# Side-chain replacements in a nanobody against a MORN repeat protein

A cysteine sits among the hydrophobic side chains of a stretch of β-strands, with charged residues nearby. This is the site on the target, a MORN repeat variant from Hypericibacter.

Target sequence: MCQESKTEIRRRTDEAGGFVEETEMVDGQPHGTRRIWSKTGIQIGMAEFSRGKLHGRCLVWFDDGRLYIESSYFEGRLDGEYRSFWPNGKPREAGRYKDGARIGTYQWFDETGKLITEDSDGSPGSGPRVS

Starting nanobody: QVQLVESGGGLVQAGGSLRLSCAASGSSVGFHTAGWYRQAPGKERELVAAITLTGRIEYADSVKGRFTISRDNAKNTVYLQMNSLKPEDTAVYYCNFKGILKPSTIFTLTSYWGKGTPVTVSS

Predicted starting complex, target first:
């Protein structure tokens, strides 16, 4: 068949920690979803791939199932909204990317929810600034 | 690129205390698990203690009640307070950080290991 694709799930484990990574593969390349679980079975990572490149949503969770990082990629580059959260669930950073570069307003918050830095010219910050 | 800086090892008499520390620097990735492993001569590397980003902790049975692990998320640093040390605790202690690299185009589980810090407990 001219469109017979070899699809499989590639499974890898971290020998020291018991973490599990499973990736949907088409013709030997990541295509579809990669999921990563902790040793206790909590999903801690999900990423979408197209033809070997990050493409779509990329999510990272804490080991209690709460969201840690939410991001989007287009053909291997950050593209779309980017948000992260502190372990207490409060926002840590929020902004947007286009073609791998920050655009518009980019905000950083401390663990109490207070805005500590806001960049509005698309210049990359160095992460949270602790005053 | 992630760099690990270990400190705090050395020689101590039985019953004494040491505090190990290990800082991860370089990339801004979030590590899910940080901890300590040890390897005595002729033995396999074994878990000593591990701590997650949310503060969930695991200890080896042989160190419970004597060792305390803690973590400073702002500094990406993990600490091991070792009290009531015994000659059996003699080993090279390795810090370990596990996580998913944010800046990577790979999005995969990765472990980083320290070079090790020797701890010798004399009787």
């Amino acid at each position: 068949m001219c469109q017979e694709s070899k699809t499989e799930i590639r499974r890898r484990t971290d020998e020291a920690g018991g973490f599990v990574e499973e990736t949907e593969m088409v013709d030997g390349q990541p295509h579809g979803t990669r999921r990563i679980w902790s040793k206790t079975g909590i999903q801690i990572g999900m990423a979408e791939f197209s033809r070997g490149k990050l493409h779509g949503r990329c999510l990272v969770w804490f080991d209690d199932g709460r969201l840690y990082i939410e991001s989007s990629y287009f053909e291997g580059r950050l593209d779309g909204e980017y948000r992260s959260f502190w372990p207490n669930g409060k926002p840590r950073e929020a902004g947007r990317y286009k073609d791998g570069a920050r655009i518009g307003t980019y905000q950083w918050f401390d663990e109490t929810g207070k805005l500590i830095t806001e960049d509005s010219d698309g210049s990359p910050g160095s992460g949270p600034r602790v005053s | 690129q992630v760099q690990l800086v270990e400190s705090g090892g050395g020689l101590v008499q039985a019953g004494g205390s040491l505090r190990l520390s290990c800082a991860a620097s370089g990339s801004s990735v979030g590590f899910h698990t940080a901890g300590w492993y040890r390897q005595a001569p002729g033995k396999e590397r074994e878990l000593v203690a591990a701590i997650t980003l949310t503060g969930r902790i695991e200890y080896a049975d042989s160190v419970k009640g004597r060792f305390t692990i803690s973590r400073d998320n702002a500094k990406n640093t993990v600490y091991l307070q070792m009290n009531s040390l015994k000659p059996e605790d003699t080993a090279v202690y390795y810090c370990n950080f596990k996580g998913i690299l944010k800046p990577s185009t790979i999005f995969t589980l990765t472990s980083y290991w320290g070079k090790g810090t020797p701890v010798t407990v004399s009787s």

All structures and rankings here come from computer prediction, not from experiment. Numbering runs sequentially along each chain, without an antibody scheme. Each mutant is compared with the reference, the best design so far. Residues belong to the nanobody unless marked as the target's.

1. What do G30R and T108V do, where CDR1's Gly30 grazes target Tyr68 and CDR3's Thr108 hydrogen-bonds to target Arg12 and Glu21? Result: The mutant ranks far lower, with no reliable placement. Valine cannot make those bonds, and arginine may crowd CDR1.

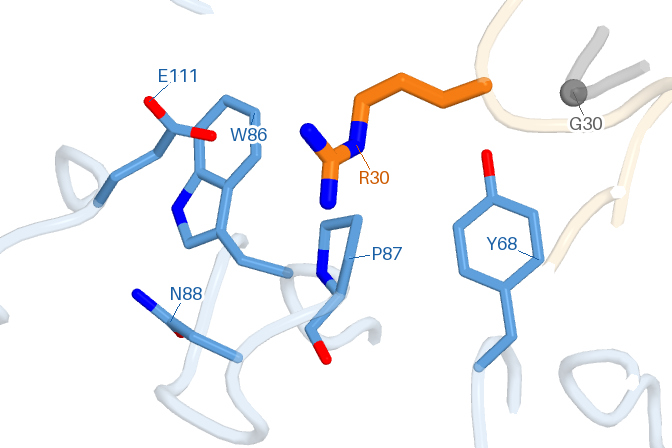
G30R near target Tyr68 and Trp86, with the old residue gray, the new orange and the target blue. These views use one predicted model apiece and draw its polar contacts as dashes; the discussion ignores those that don't recur across predictions.

2. CDR2's Arg56 forms a salt bridge with target Asp63, and CDR3's Ile100 rests on target Ile36, Ile44 and Val60. How do R56E and I100R fare? Result: They rank far lower, leaving the pose uncertain. Glutamate probably repels the aspartate, while arginine brings charge to a hydrophobic patch.

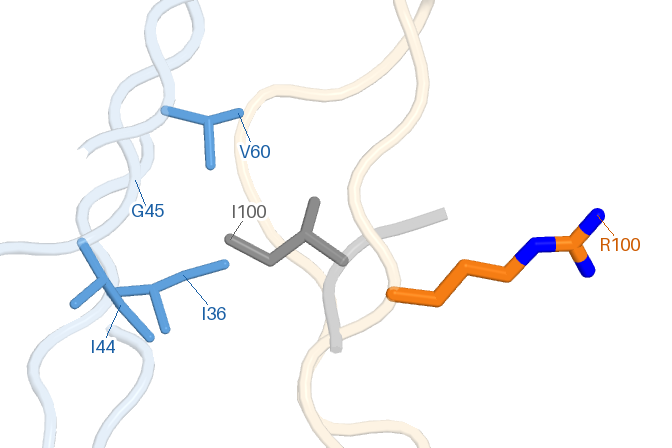
I100R beside target Ile36, Ile44 and Val60.

3. In CDR3, Thr105 brushes target Phe49 and Leu54, and Leu109 meets target Asp14 and Phe19. What follows from T105S and L109Y? Result: This mutant ranks higher and becomes the reference. In an altered pose, Tyr109 covers target Phe19, Ile36 and Ile44 and makes a backbone hydrogen bond with target Glu21. Ser105 only skims target Leu54, so the broad ring is the likelier contributor, though neither replacement is tested alone.

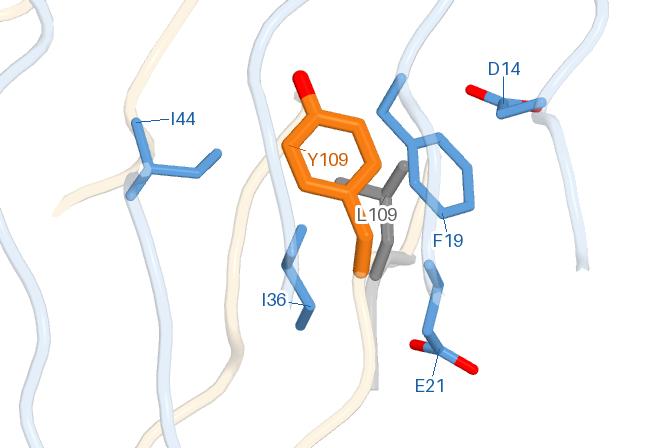
L109Y among target Phe19, Glu21, Ile36 and Ile44.

4. What about K98E and K102S in CDR3, where Lys98 lightly touches target Asp14, Ala16 and Gly17, and Lys102 now meets target Ile69? Result: The pair ranks higher and is carried forward. Ser102 keeps that contact and hydrogen-bonds to target Tyr82 through both side chain and backbone, while framework Ala74 reaches target Trp86. These gains may outweigh placing Glu98 near the like-charged target Asp14.

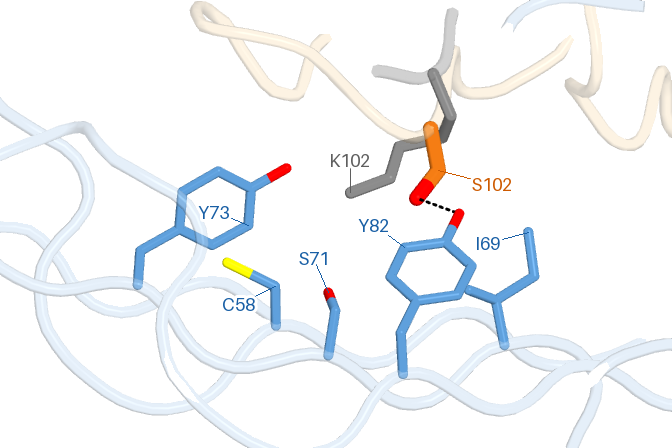
K102S with target Ile69 and Tyr82.

5. CDR2's Glu58 forms a salt bridge with target Lys39, and Ile100 contacts target Ile36, Ile44 and Val60. What do E58K and I100K bring? Result: The ranking is far lower, and no dependable complex emerges. One lysine presumably faces a like charge, the other a nonpolar surface.

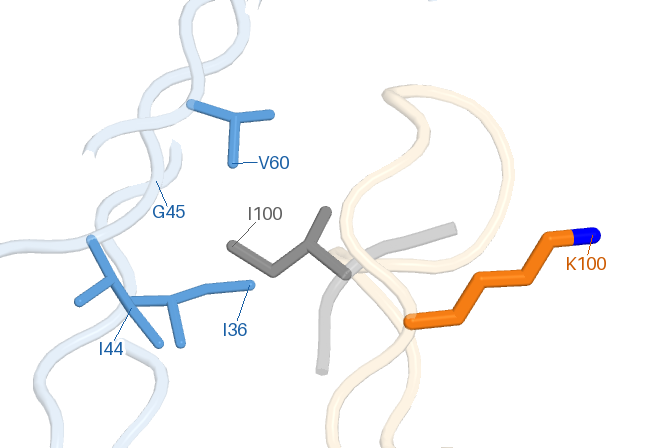
I100K beside target Ile36, Ile44 and Val60.

6. CDR1's Ser28 skims target Arg92, Trp108 and Val130. Tyr109 covers target Phe19, Ile36 and Ile44, its backbone bond now going to target Arg12. How do S28L and Y109Q compare? Result: They rank far lower, without a trustworthy pose. Glutamine may be too polar to substitute for the ring.

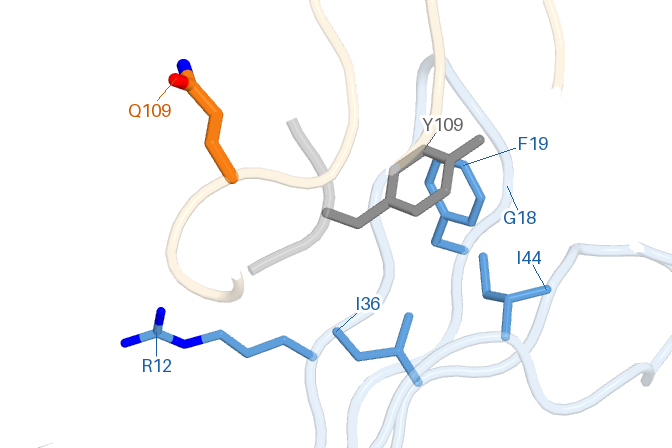
Y109Q near target Phe19, Ile36 and Ile44.

7. CDR3's Phe107 nestles among target Ile36, Gly45, Met46, Ala47, Leu54, Cys58, Leu59 and Val60, while Thr108 bonds to target Arg12 and Glu21. What happens with F107E and T108L? Result: The mutant ranks far lower and cannot be placed reliably. Burying a carboxylate in this pocket is probably costly, and leucine lacks threonine's hydroxyl.

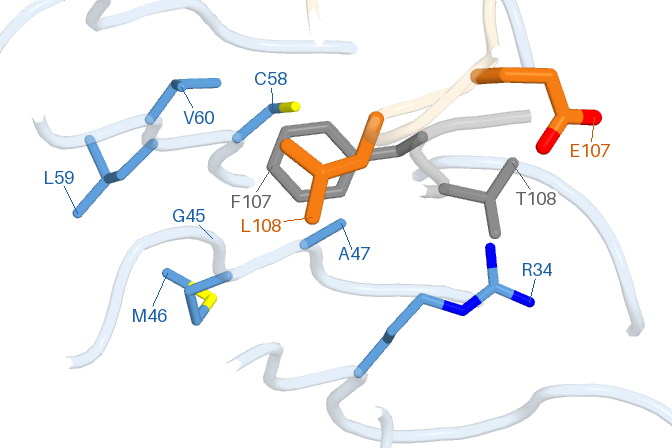
F107E and T108L with target Arg34, Ala47, Cys58 and Val60.

8. What comes of I106K and Y109N, where CDR3's Ile106 makes a backbone hydrogen bond with target Arg34 and Tyr109 covers its hydrophobic patch? Result: They rank far lower. Lys106 keeps the bond, but Asn109 retains only target Phe19. The nanobody moves and CDR1 loses hydrogen bonds to target Tyr68 and Trp61, suggesting that the ring helps orient the whole binder.

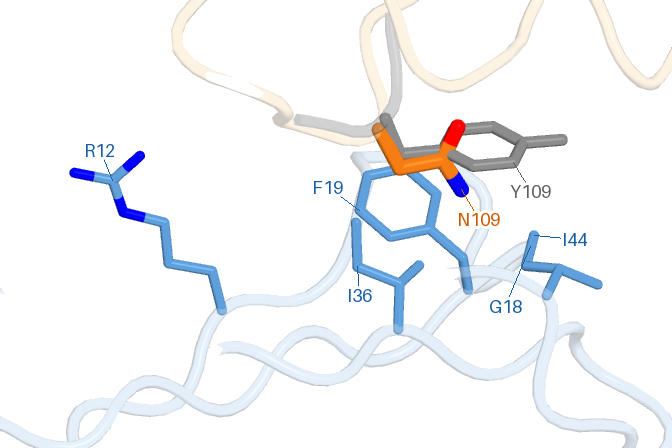
Y109N near target Phe19, Ile36 and Ile44.

9. CDR2's Leu53 lies against target Phe62 and Tyr68, and Tyr109 against target Phe19, Ile36 and Ile44. Where do L53Y and Y109Q rank? Result: Far lower, with the binding geometry unresolved. Losing the ring at 109 could suffice, so the effect of Tyr53 is unknown.

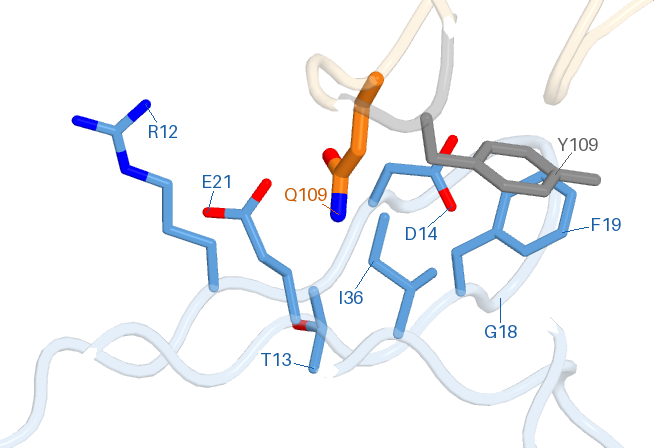
Y109Q with target Arg12, Phe19 and Ile36.

10. What if R56E and Y109N alter the partners of target Asp63 and of the patch around target Phe19? Result: This combination ranks far lower and yields no credible pose. Charge repulsion and lost hydrophobic contact may both contribute.

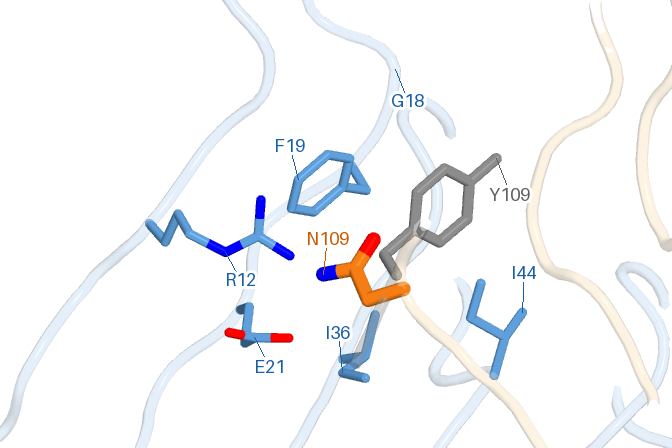
Y109N with target Phe19, Glu21 and Ile36.

11. Gly30 now has a backbone hydrogen bond with target Tyr68, and Tyr109 occupies the same patch. How do G30P and Y109S perform? Result: The mutant ranks far lower, its placement doubtful. Proline restricts the backbone and lacks an amide hydrogen, while serine is probably too small to span the patch.

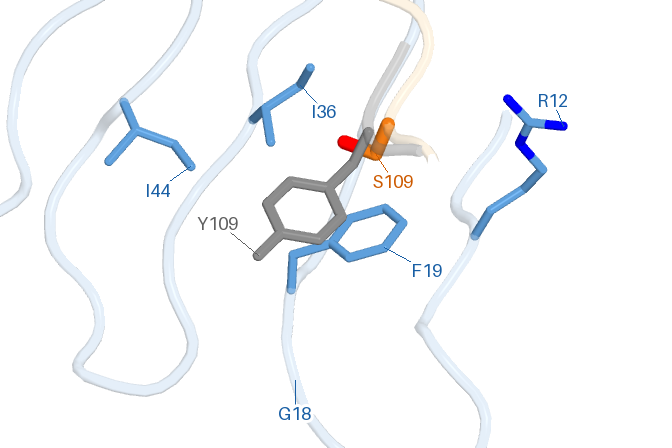
Y109S near target Phe19, Ile36 and Ile44.

12. In CDR1, Ser28 brushes target Arg92, Trp108 and Val130, and Phe31 grazes target Tyr68. What do S28N and F31W change? Result: The design ranks far lower. Neither new residue holds a lasting contact, and the nanobody repositions, gaining contacts at target Ser38 and Lys39 while Gly30 and His32 lose theirs. The larger side chains may disturb the loop's shape.

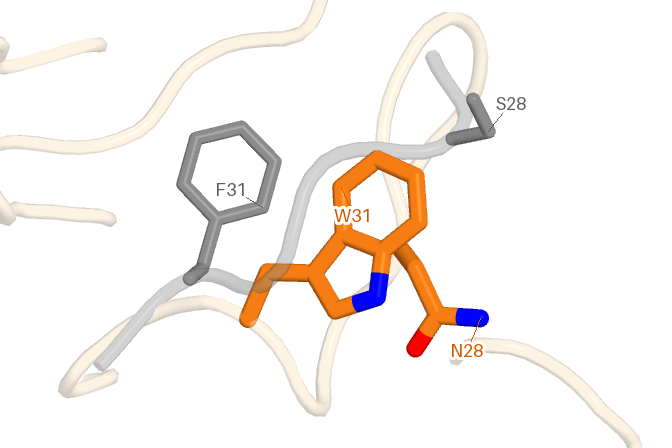
S28N and F31W, with no target residue close enough to draw.

13. CDR1's Ser27 lightly touches target Val130 and Ser131, and Phe107 fills the pocket around target Cys58. How do S27K and F107L fare? Result: They rank lower. Lys27 finds no stable partner. Leu107 keeps target Ala47, Leu54 and Cys58 and adds target Tyr73, but misses the rest of the pocket, probably filling it less well.

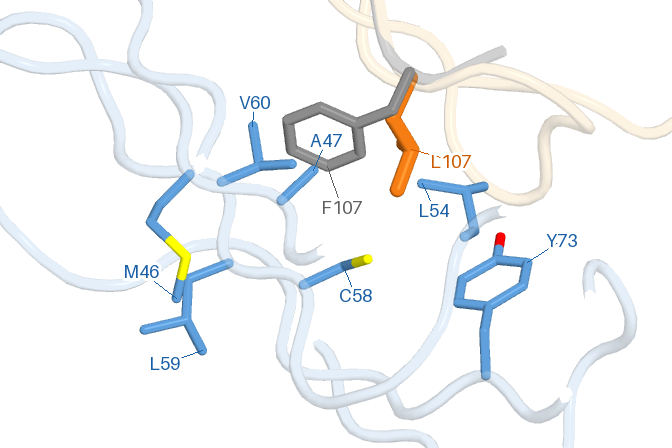
F107L among target Ala47, Leu54, Cys58 and Tyr73.

14. What follows from L53I and I106T, where Leu53 touches target Phe62 and Tyr68, and Ile106 has its backbone bond with target Arg34? Result: The mutant ranks higher and is the new reference. Ile53 additionally reaches target Pro87 and Thr106 keeps the bond, although Ser102 loses its backbone bond with target Tyr82. A closer fit at 53 or a more polar side chain at 106 may help.

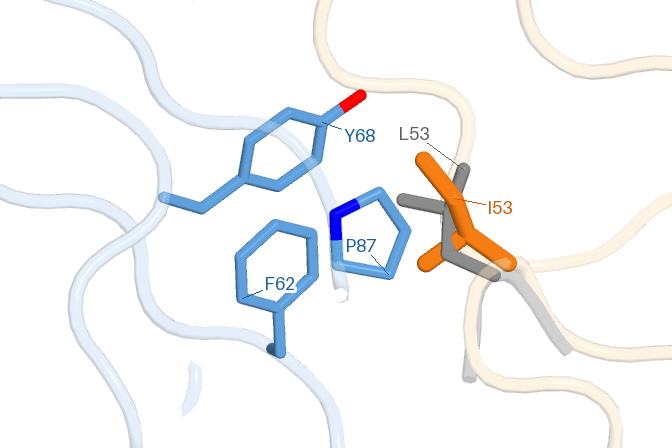
L53I with target Phe62, Tyr68 and Pro87.

15. Gly30 bonds to target Tyr68, and Tyr109 rests on target Phe19, Ile36 and Ile44. What do G30S and Y109F do? Result: The pair ranks far lower. Phe109 preserves that packing, but Ser30 loses the bond, and neighboring Val29 leaves target Ile69 and Arg92. CDR1 may need glycine's flexibility, though the missing tyrosine hydroxyl could also matter.

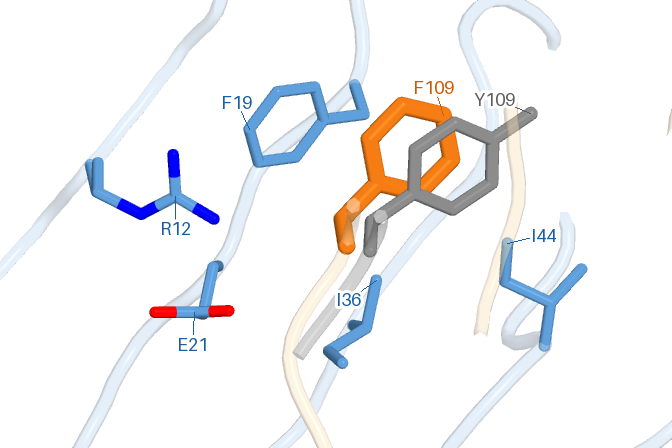
Y109F near target Phe19, Ile36 and Ile44.

16. Ser102 touches target Ile69 and hydrogen-bonds to target Tyr82, while CDR3's Ser104 has a backbone bond with target Tyr73. What about S102Y and S104M? Result: This mutant ranks lower. Met104 keeps its bond, but Tyr102 merely leans against target Tyr82. A small hydrogen-bonding residue seems to suit position 102 better.

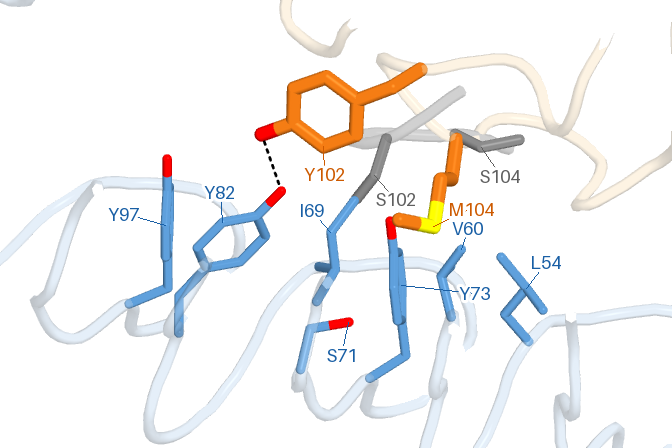
S102Y and S104M with target Ile69, Tyr73 and Tyr82.

17. In CDR2, Ile53 contacts target Phe62, Tyr68 and Pro87, while Thr54 touches target Phe62 and hydrogen-bonds to target Asp63. How do I53P and T54S compare? Result: They rank lower. Ser54 still bonds to the aspartate, but Pro53 loses target Tyr68 and Pro87, and CDR1's contacts rearrange as the nanobody moves. Proline may reshape CDR2 and displace the adjacent loop.

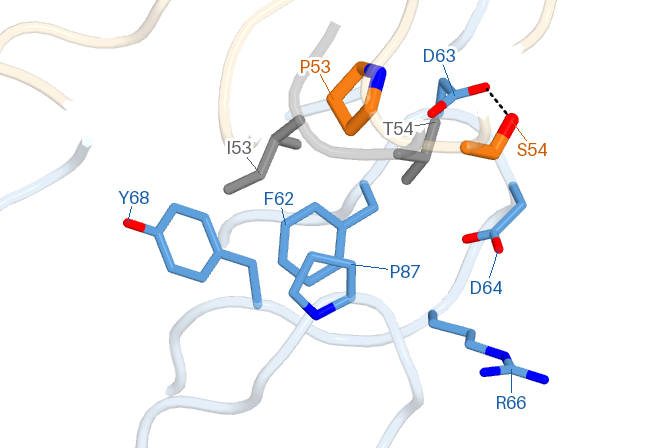
I53P and T54S near target Phe62, Asp63 and Tyr68.

The best design is mutant 14, which carries L53I, K98E, K102S, T105S, I106T and L109Y. It ranks far higher than the start, and its interface is predicted with confidence.

Final sequence: QVQLVESGGGLVQAGGSLRLSCAASGSSVGFHTAGWYRQAPGKERELVAAITITGRIEYADSVKGRFTISRDNAKNTVYLQMNSLKPEDTAVYYCNFEGILSPSSTFTYTSYWGKGTPVTVSS

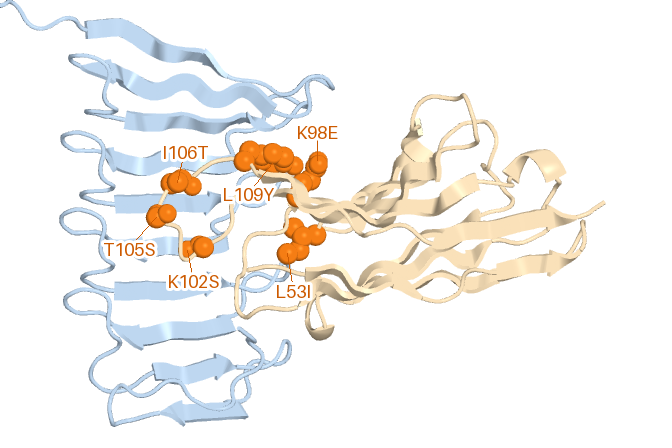
The final complex, with the target pale blue, the nanobody pale orange and the replaced side chains as orange spheres.

The predictions favor a CDR3 that covers the target's hydrophobic strands: Phe107 in the pocket around target Cys58, Ile100 on target Ile36, Ile44 and Val60, and Tyr109 on the overlapping patch at target Phe19. A small Ser102 supplies a hydrogen bond to target Tyr82. In CDR2, they favor a branched Ile53 against target Phe62, Tyr68 and Pro87, hydroxyls at 52 and 54 and a positive Arg56 around target Asp63, and a negative Glu58 opposite target Lys39. In CDR1, they favor keeping Gly30 beside target Tyr68.

Because the replacements come in pairs, each individual preference is an inference. On that basis, the changes to avoid are charge at 100 or 107, nonaromatic polar residues at 109, reversed salt bridges, proline at 53, and added bulk at 102 or around Gly30.